A valine in a loop of the target, a helix-turn-helix DNA binding domain protein from Caudoviricetes, offers a small greasy patch amid arginines, histidines and serines. A 65-residue minibinder starts out facing this site with a loop and two helices. All structures and binding verdicts here come from computation, and none from experiment.

Target: METTWTDDTPDNSTIGRTPAQIEALIDELKANPGKWAVYSEHVSRGAARQRVHSLKSSPSYADYPLIWRTKRTEPGNVHAPVQVLVCWAAE

Starting binder: NPPEDEEPPPSPIARILIRILLNNEDIAAGTTSPVIRRIAEENIERAKRLFYAVVDIREALRRAQ

Backbone model:
């Protein structure tokens, strides 16, 4: 499923996050359950999938009900960057 | 087998660049040093540019075939 994020998405989503930025992201996701945010962008699907694997087990995120997905930025272009998407599971 | 998600296997150079990207993303995420974060961000930018250059070269060679 493809979802876009609002203009409110933090500009620093392409680089690693500080503890304060993580807290802010979690607060936003929790306030908008079921809505997808762009977490990061990677050069390939393989790179994005490796990142998702790490994020699912990260102590910063593991205790929250998060869903992670990958999405190619240009459908049909296998060389296009691939986004990691995250949302708070709807209750 | 979704065909839309299939990508060609990365070249040996591209695999190295992906590892560099992921490692430096980890460094940027884990550090409290603004200097180390900036260096990691620069490495990420450089590695991305090299990665796409490798992709472009491979595509150009393939089309010349």
């Amino acid at each position: 499923m493809e979802t876009t994020w609002t203009d409110d998405t933090p500009d620093n989503s392409t680089i690693g996050r500080t503890p304060a930025q993580i807290e802010a992201l979690i607060d936003e996701l929790k306030a908008n359950p079921g809505k997808w945010a762009v977490y990061s962008e990677h050069v390939s699907r393989g790179a994005a999938r490796q990142r998702v694997h790490s994020l699912k087990s990260s102590p910063s995120y593991a205790d929250y009900p998060l869903i992670w997905r990958t999405k190619r930025t240009e459908p049909g272009n296998v060389h296009a960057p691939v986004q990691v998407l995250v949302c708070w599971a709807a209750e | 087998n979704p065909p839309e998600d299939e990508e060609p296997p990365p070249s040996p150079i591209a695999r190295i660049l992906i590892r560099i990207l992921l490692n430096n993303e980890d460094i940027a995420a884990g550090t409290t040093s603004p200097v180390i974060r900036r260096i990691a961000e620069e490495n990420i930018e450089r590695a991305k540019r090299l990665f796409y250059a490798v992709v472009d070269i491979r595509e150009a060679l393939r089309r010349a075939q």

Each round mutates the best design so far, called the reference. Mutations are always in the binder.

## Round 1: F51L

Q: F51, in the binder's second helix, rests against that valine, target V43. Would F51L be expected to mature affinity?

A: No, predicted affinity erodes, and the complex cannot be modelled reliably. Leucine is still hydrophobic but may be too small to replace the ring.

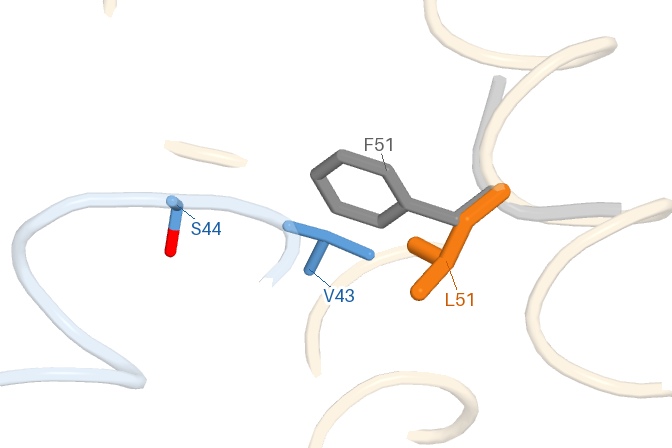
F51L overlaid on the earlier pose near target V43 and S44, with the old side chain gray, the new one orange and target residues blue. In every panel, a dashed line is a polar contact in that particular model; the discussion ignores those that don't recur across predictions.

## Round 2: R37A and Y52L

Q: Binder R37 grazes target T18, and binder Y52 sits against target V43. How does R37A with Y52L compare with the reference?

A: It probably underperforms. No dependable pose emerges. Losing a ring beside target V43 could be responsible, but the two mutations cannot be separated.

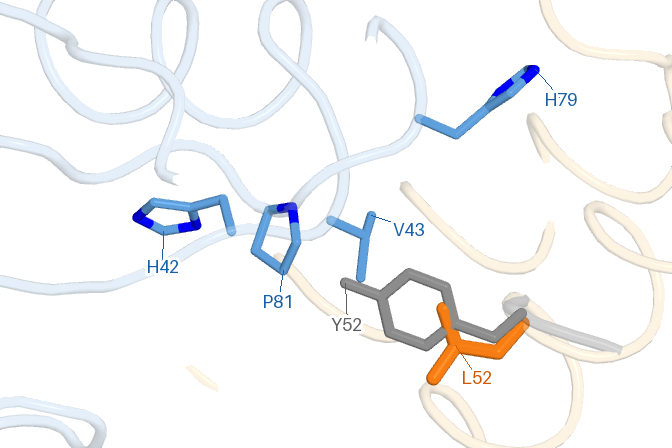
Y52L overlaid on the earlier pose, with target H42, V43, H79 and P81.

## Round 3: F51Y

Q: What does F51Y, which adds a hydroxyl to the ring touching target V43, mean for binding?

A: Predicted binding is enhanced, and Y51 is carried forward. The ring still meets target V43, while binder E7 gains a salt bridge to target R72. Tyrosine may suit a partly exposed position, though no hydrogen bond from its hydroxyl appears to explain the gain.

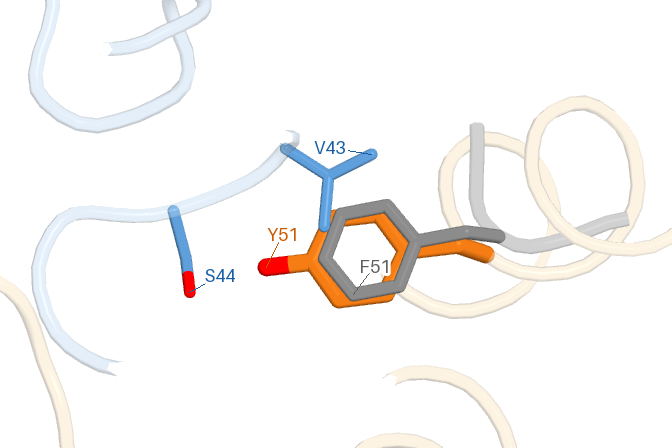
F51Y beside target V43 and S44.

## Round 4: P8E and A29M

Q: P8, in the binder's loop, brushes target V78 and H79, and A29, in its first helix, brushes target R17. Would P8E with A29M count as affinity-maturing?

A: No, computed affinity falls, and the binder's placement becomes uncertain. Removing proline may loosen the loop, although either mutation could be at fault.

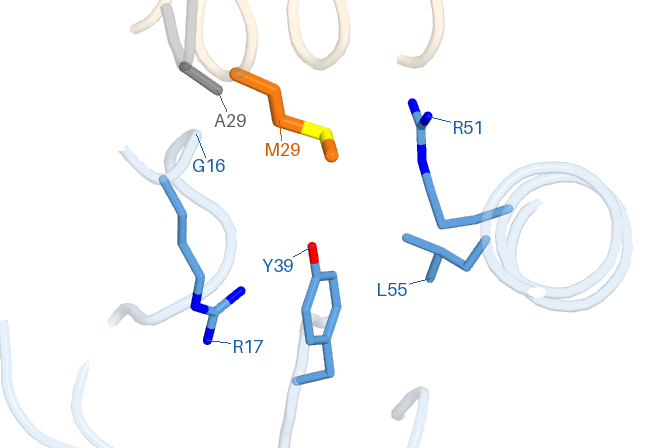
A29M with target G16, R17, Y39, R51 and L55.

## Round 5: I18E and A29M

Q: Binder I18 leans on target A47, and binder A29 only skims target R17. How does I18E with A29M fare against the reference?

A: It probably outperforms it, and both mutations stay. In a shifted pose, E18 hydrogen-bonds to target S44 and M29 reaches target I15 and G16. Binder R37, Y52 and V55 also gain contacts. A polar partner for the serine and a longer hydrophobic side chain both plausibly help. Methionine is evidently acceptable here, which casts suspicion on P8E in round 4.

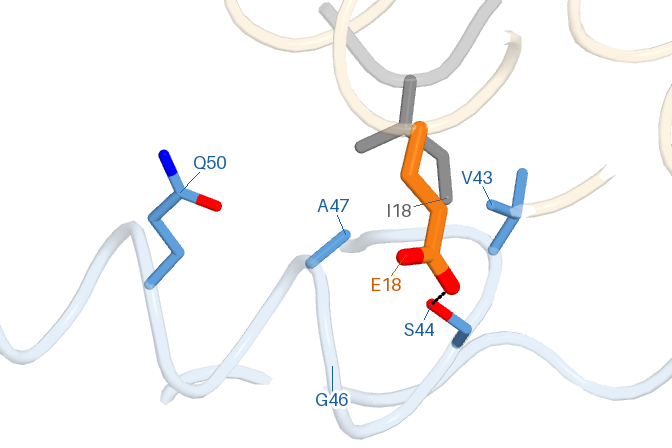
I18E with target V43, S44, G46, A47 and Q50.

## Round 6: L21D and Y52M

Q: Binder L21 touches target V43, and binder Y52 touches both V43 and H79. What is the consequence of L21D with Y52M?

A: Predicted binding is greatly reduced, with no trustworthy pose. Placing a charge against valine while removing a neighbouring ring is probably costly.

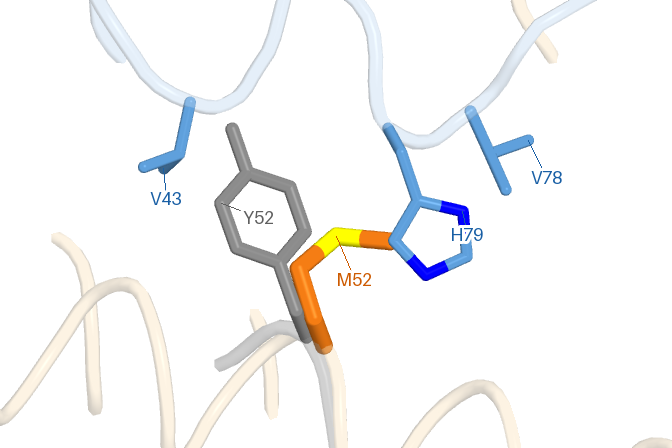
Y52M overlaid on the earlier pose, with target V43, V78 and H79.

## Round 7: L21V and E25A

Q: Binder L21 contacts target V43, and binder E25 forms a salt bridge with target R51. Would L21V with E25A mature affinity?

A: No, predicted affinity erodes sharply. V21 still reaches target V43, but A25 has no lasting contact. The pose moves, and binder L22 leaves target Q50. The lost salt bridge is the likelier cause, though it is not tested alone.

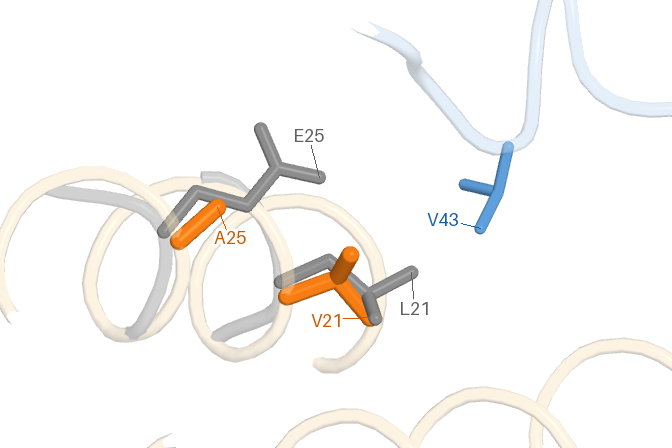
L21V and E25A near target V43, with the old binder overlaid on the new pose.

## Round 8: Y52L

Q: Binder Y52 spans target V43 and H79. How does Y52L alone compare with the reference?

A: It probably underperforms. L52 only grazes target H79, and binder L21 also loses target V43. New contacts from binder E7, E18 and Y51 apparently fail to compensate for thinner cover over the valine.

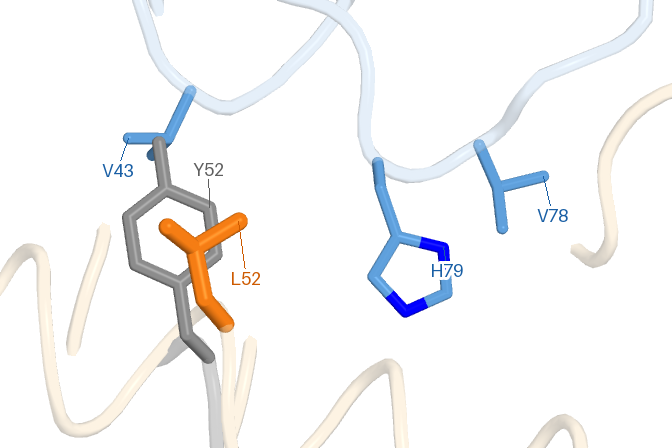
Y52L with target V43, V78 and H79.

## Round 9: L22F and D26N

Q: In the binder's first helix, L22 lies against target A47 and Q50, and D26 pairs with target R51. What do L22F and D26N do to binding?

A: Modelled binding is enhanced, and this becomes the reference. F22 stretches along target Q50, R51 and S54, while N26 holds R51 through a hydrogen bond instead of a salt bridge. A broad ring against this target helix may outweigh the contacts lost by binder D5, R37 and I44, but neither mutation can claim sole credit.

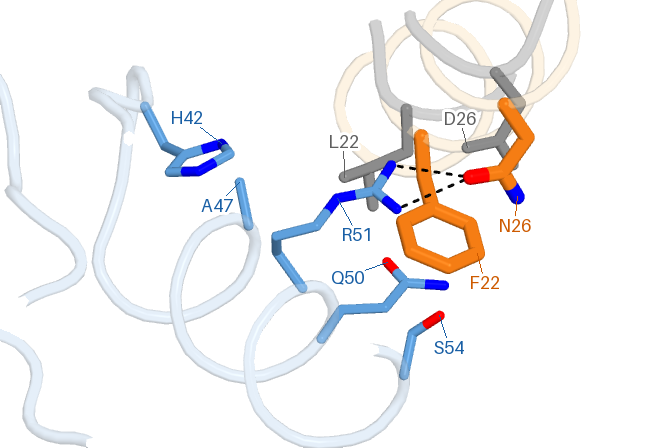
L22F and D26N with target H42, A47, Q50, R51 and S54.

## Round 10: Y52K

Q: Binder Y52 still touches target V43 and H79. Would Y52K be an affinity-maturing change?

A: No, predicted affinity stays about flat, and tyrosine is kept. K52 makes only glancing contact with target H79, against which binder V55 now settles. The ring looks dispensable in this background, perhaps because of that compensation.

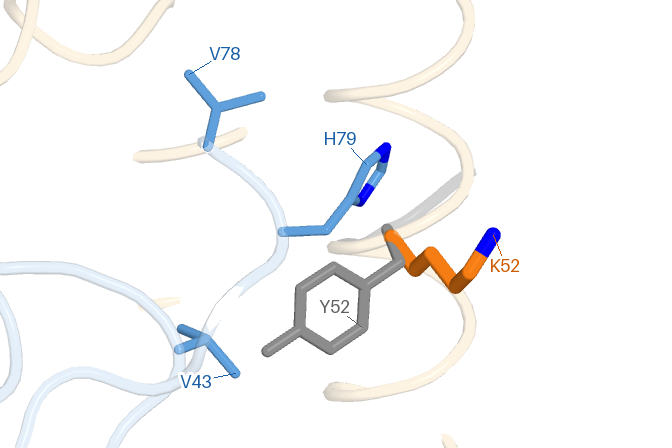
Y52K with target V43, V78 and H79.

## Round 11: M29A, L50I and Y52L

Q: Binder M29 covers target I15 and G16, L50 has no stable target contact, and Y52 meets target V43 and H79. How does combining M29A, L50I and Y52L compare?

A: It probably matches the reference, which is retained. A29 and L52 keep only faint contacts, and I50 makes no steady one. The pose shifts, bringing binder V55 to target H79 and binder E59 to target V78. The cost of Y52L thus seems to depend on its surroundings.

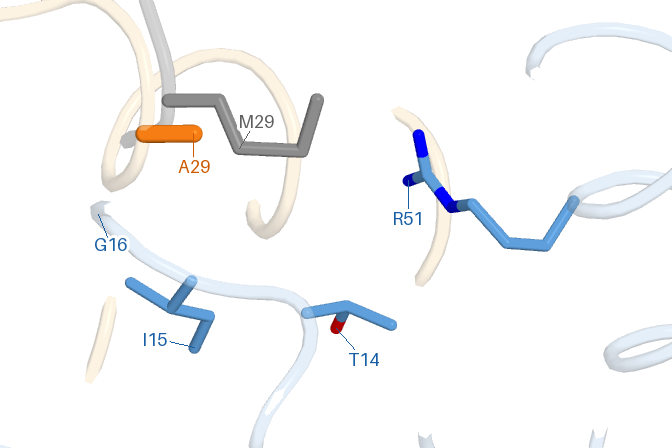
M29A with target T14, I15, G16 and R51.

## Round 12: F22I and N26A

Q: Binder F22 lies along target Q50, R51 and S54, and binder N26 hydrogen-bonds to R51. What follows from F22I with N26A?

A: Computed binding drops steeply, and no reliable complex is found. The ring and the polar partner vanish together, probably weakening the hold around target R51.

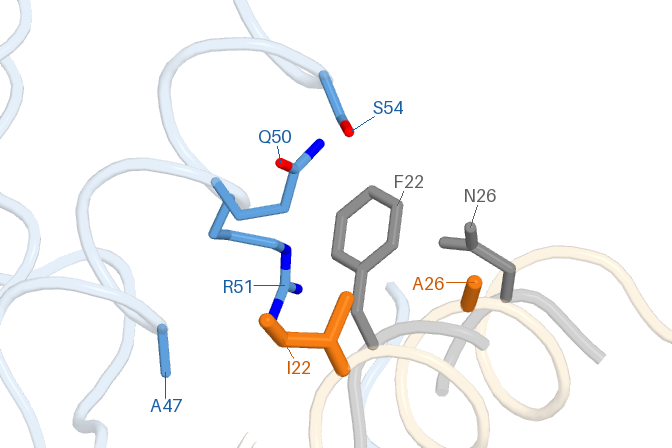
F22I and N26A with target A47, Q50, R51 and S54.

## Round 13: E7D, L21A and F22W

Q: Binder E7 touches target R45 and pairs with R72, L21 meets target V43, and F22 covers target Q50, R51 and S54. Would E7D, L21A and F22W together mature affinity?

A: Yes, predicted affinity matures, and all three are carried forward. D7 keeps the salt bridge to target R72, W22 lies on target Q50 and R51, and A21 loses steady contact. As the pose shifts, binder E18 reaches target V43 and binder E25 hydrogen-bonds to target H42, while binder Y52 and D56 leave target H79. A larger ring beside a smaller neighbour may let the helix seat better. Leucine at binder position 21 is not essential here, which strengthens the case against E25A in round 7.

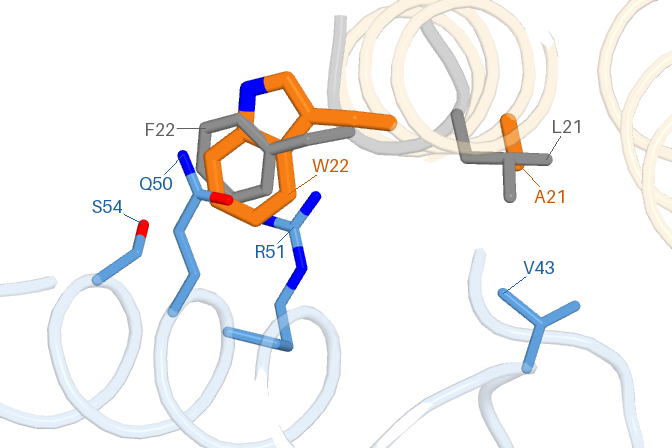
F22W and L21A with target V43, Q50, R51 and S54.

## Round 14: E25K, Y51W and Y52F

Q: Binder E25 engages target I15, H42 and R51. Binder Y51 and Y52 both touch target V43, with Y52 also on P81. How do E25K, Y51W and Y52F together compare with the reference?

A: The variant probably underperforms by a wide margin, and its pose is unresolved. Lysine facing target R51 would turn attraction into repulsion, though the ring changes may also contribute.

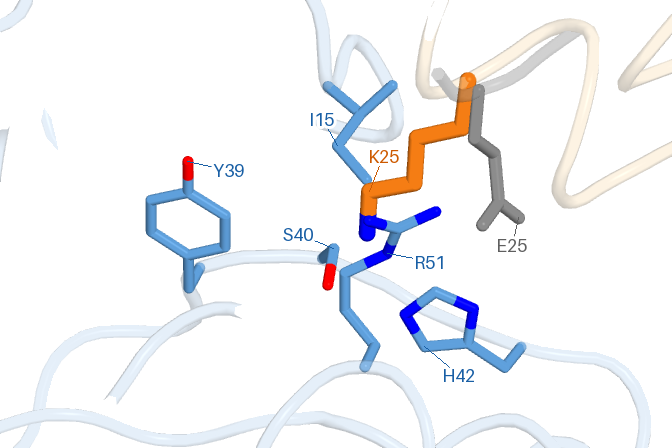
E25K overlaid on the earlier pose, with target I15, Y39, S40, H42 and R51.

## Round 15: Y51F

Q: Binder Y51 rests on target V43. What does returning to phenylalanine with Y51F do to binding?

A: Predicted binding is greatly reduced, leaving no credible pose. Only the hydroxyl is removed, so this agrees with round 3 in favoring tyrosine. The contacts still do not explain why.

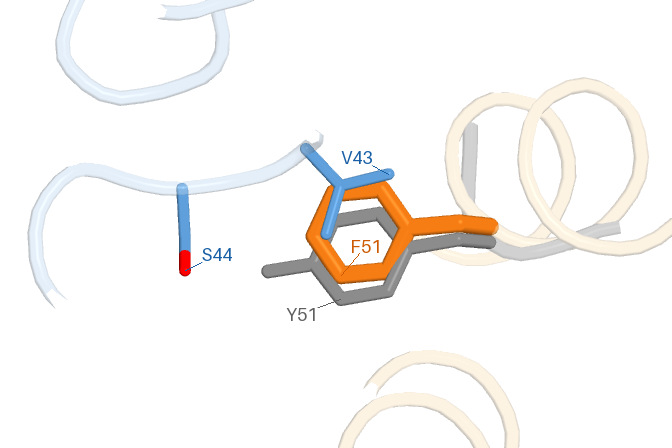
Y51F overlaid on the earlier pose, with target V43 and S44.

## Round 16: E41K

Q: E41, in the binder's second helix, hydrogen-bonds to the backbone of target I15 and G16. Would E41K mature affinity?

A: No, modelled affinity is about level, so glutamate stays. K41 touches target G16 and hydrogen-bonds to its backbone. Backbone offers both donors and acceptors, which may be why either charge is tolerated.

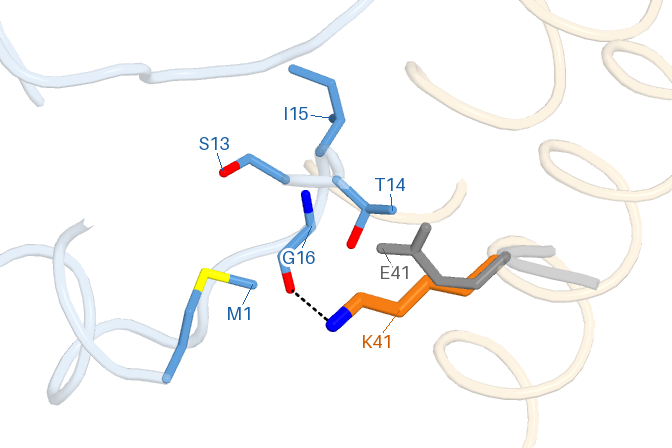
E41K with target M1, S13, T14, I15 and G16.

## Round 17: E41M and E59F

Q: Binder E41 bonds to the backbone of target I15 and G16, and binder E59 touches and hydrogen-bonds to target H79. How does E41M with E59F compare with the reference?

A: It probably falls far short. M41 rests on target T14 and F59 on target H79, but neither keeps its hydrogen bonds. Hydrophobic contact seems a poor substitute at one or both sites.

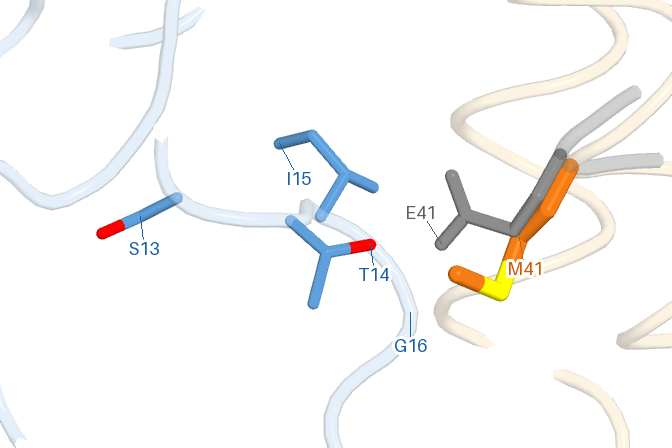
E41M with target S13, T14, I15 and G16.

## What this target wants

The best design is the one from round 13, carrying E7D, I18E, L21A, L22W, D26N, A29M and F51Y. Its interface is modelled with confidence, and it is predicted to bind far better than the start.

Final binder: NPPEDEDPPPSPIARILERIAWNNENIAMGTTSPVIRRIAEENIERAKRLYYAVVDIREALRRAQ

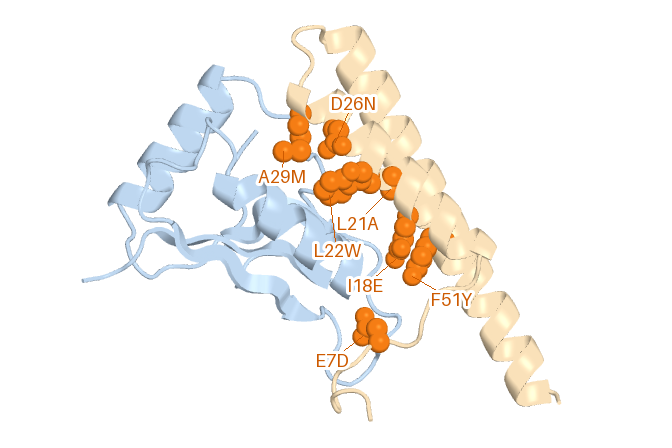
The final complex, with the target pale blue, the binder pale orange and side chains that differ from the start as orange spheres.

The predictions favor a binder that holds both target V43 and target R51. At V43, the clearest preference is tyrosine at binder position 51, supported by binder Y52, K48 and E18, the last of which also bonds to target S44. Around R51, they favor a large aromatic at binder position 22, glutamate at 25 and a hydrogen-bonding residue at 26, although these were only changed in combinations.

At the edges, the favored design has an acid at binder position 7 for target R72, proline at 8 against target V78, methionine at 29 against target I15, and polar side chains at 41 and 59 for the target's G16 backbone and H79. Binder positions 29 and 52 tolerate substitution in some backgrounds, and 21 can be small.

The predictions argue against replacing binder Y51, even with phenylalanine. They also disfavor combinations that remove or reverse the charge at binder position 25, put an acid at 21, trim 22 and 26 together, or make both 41 and 59 hydrophobic.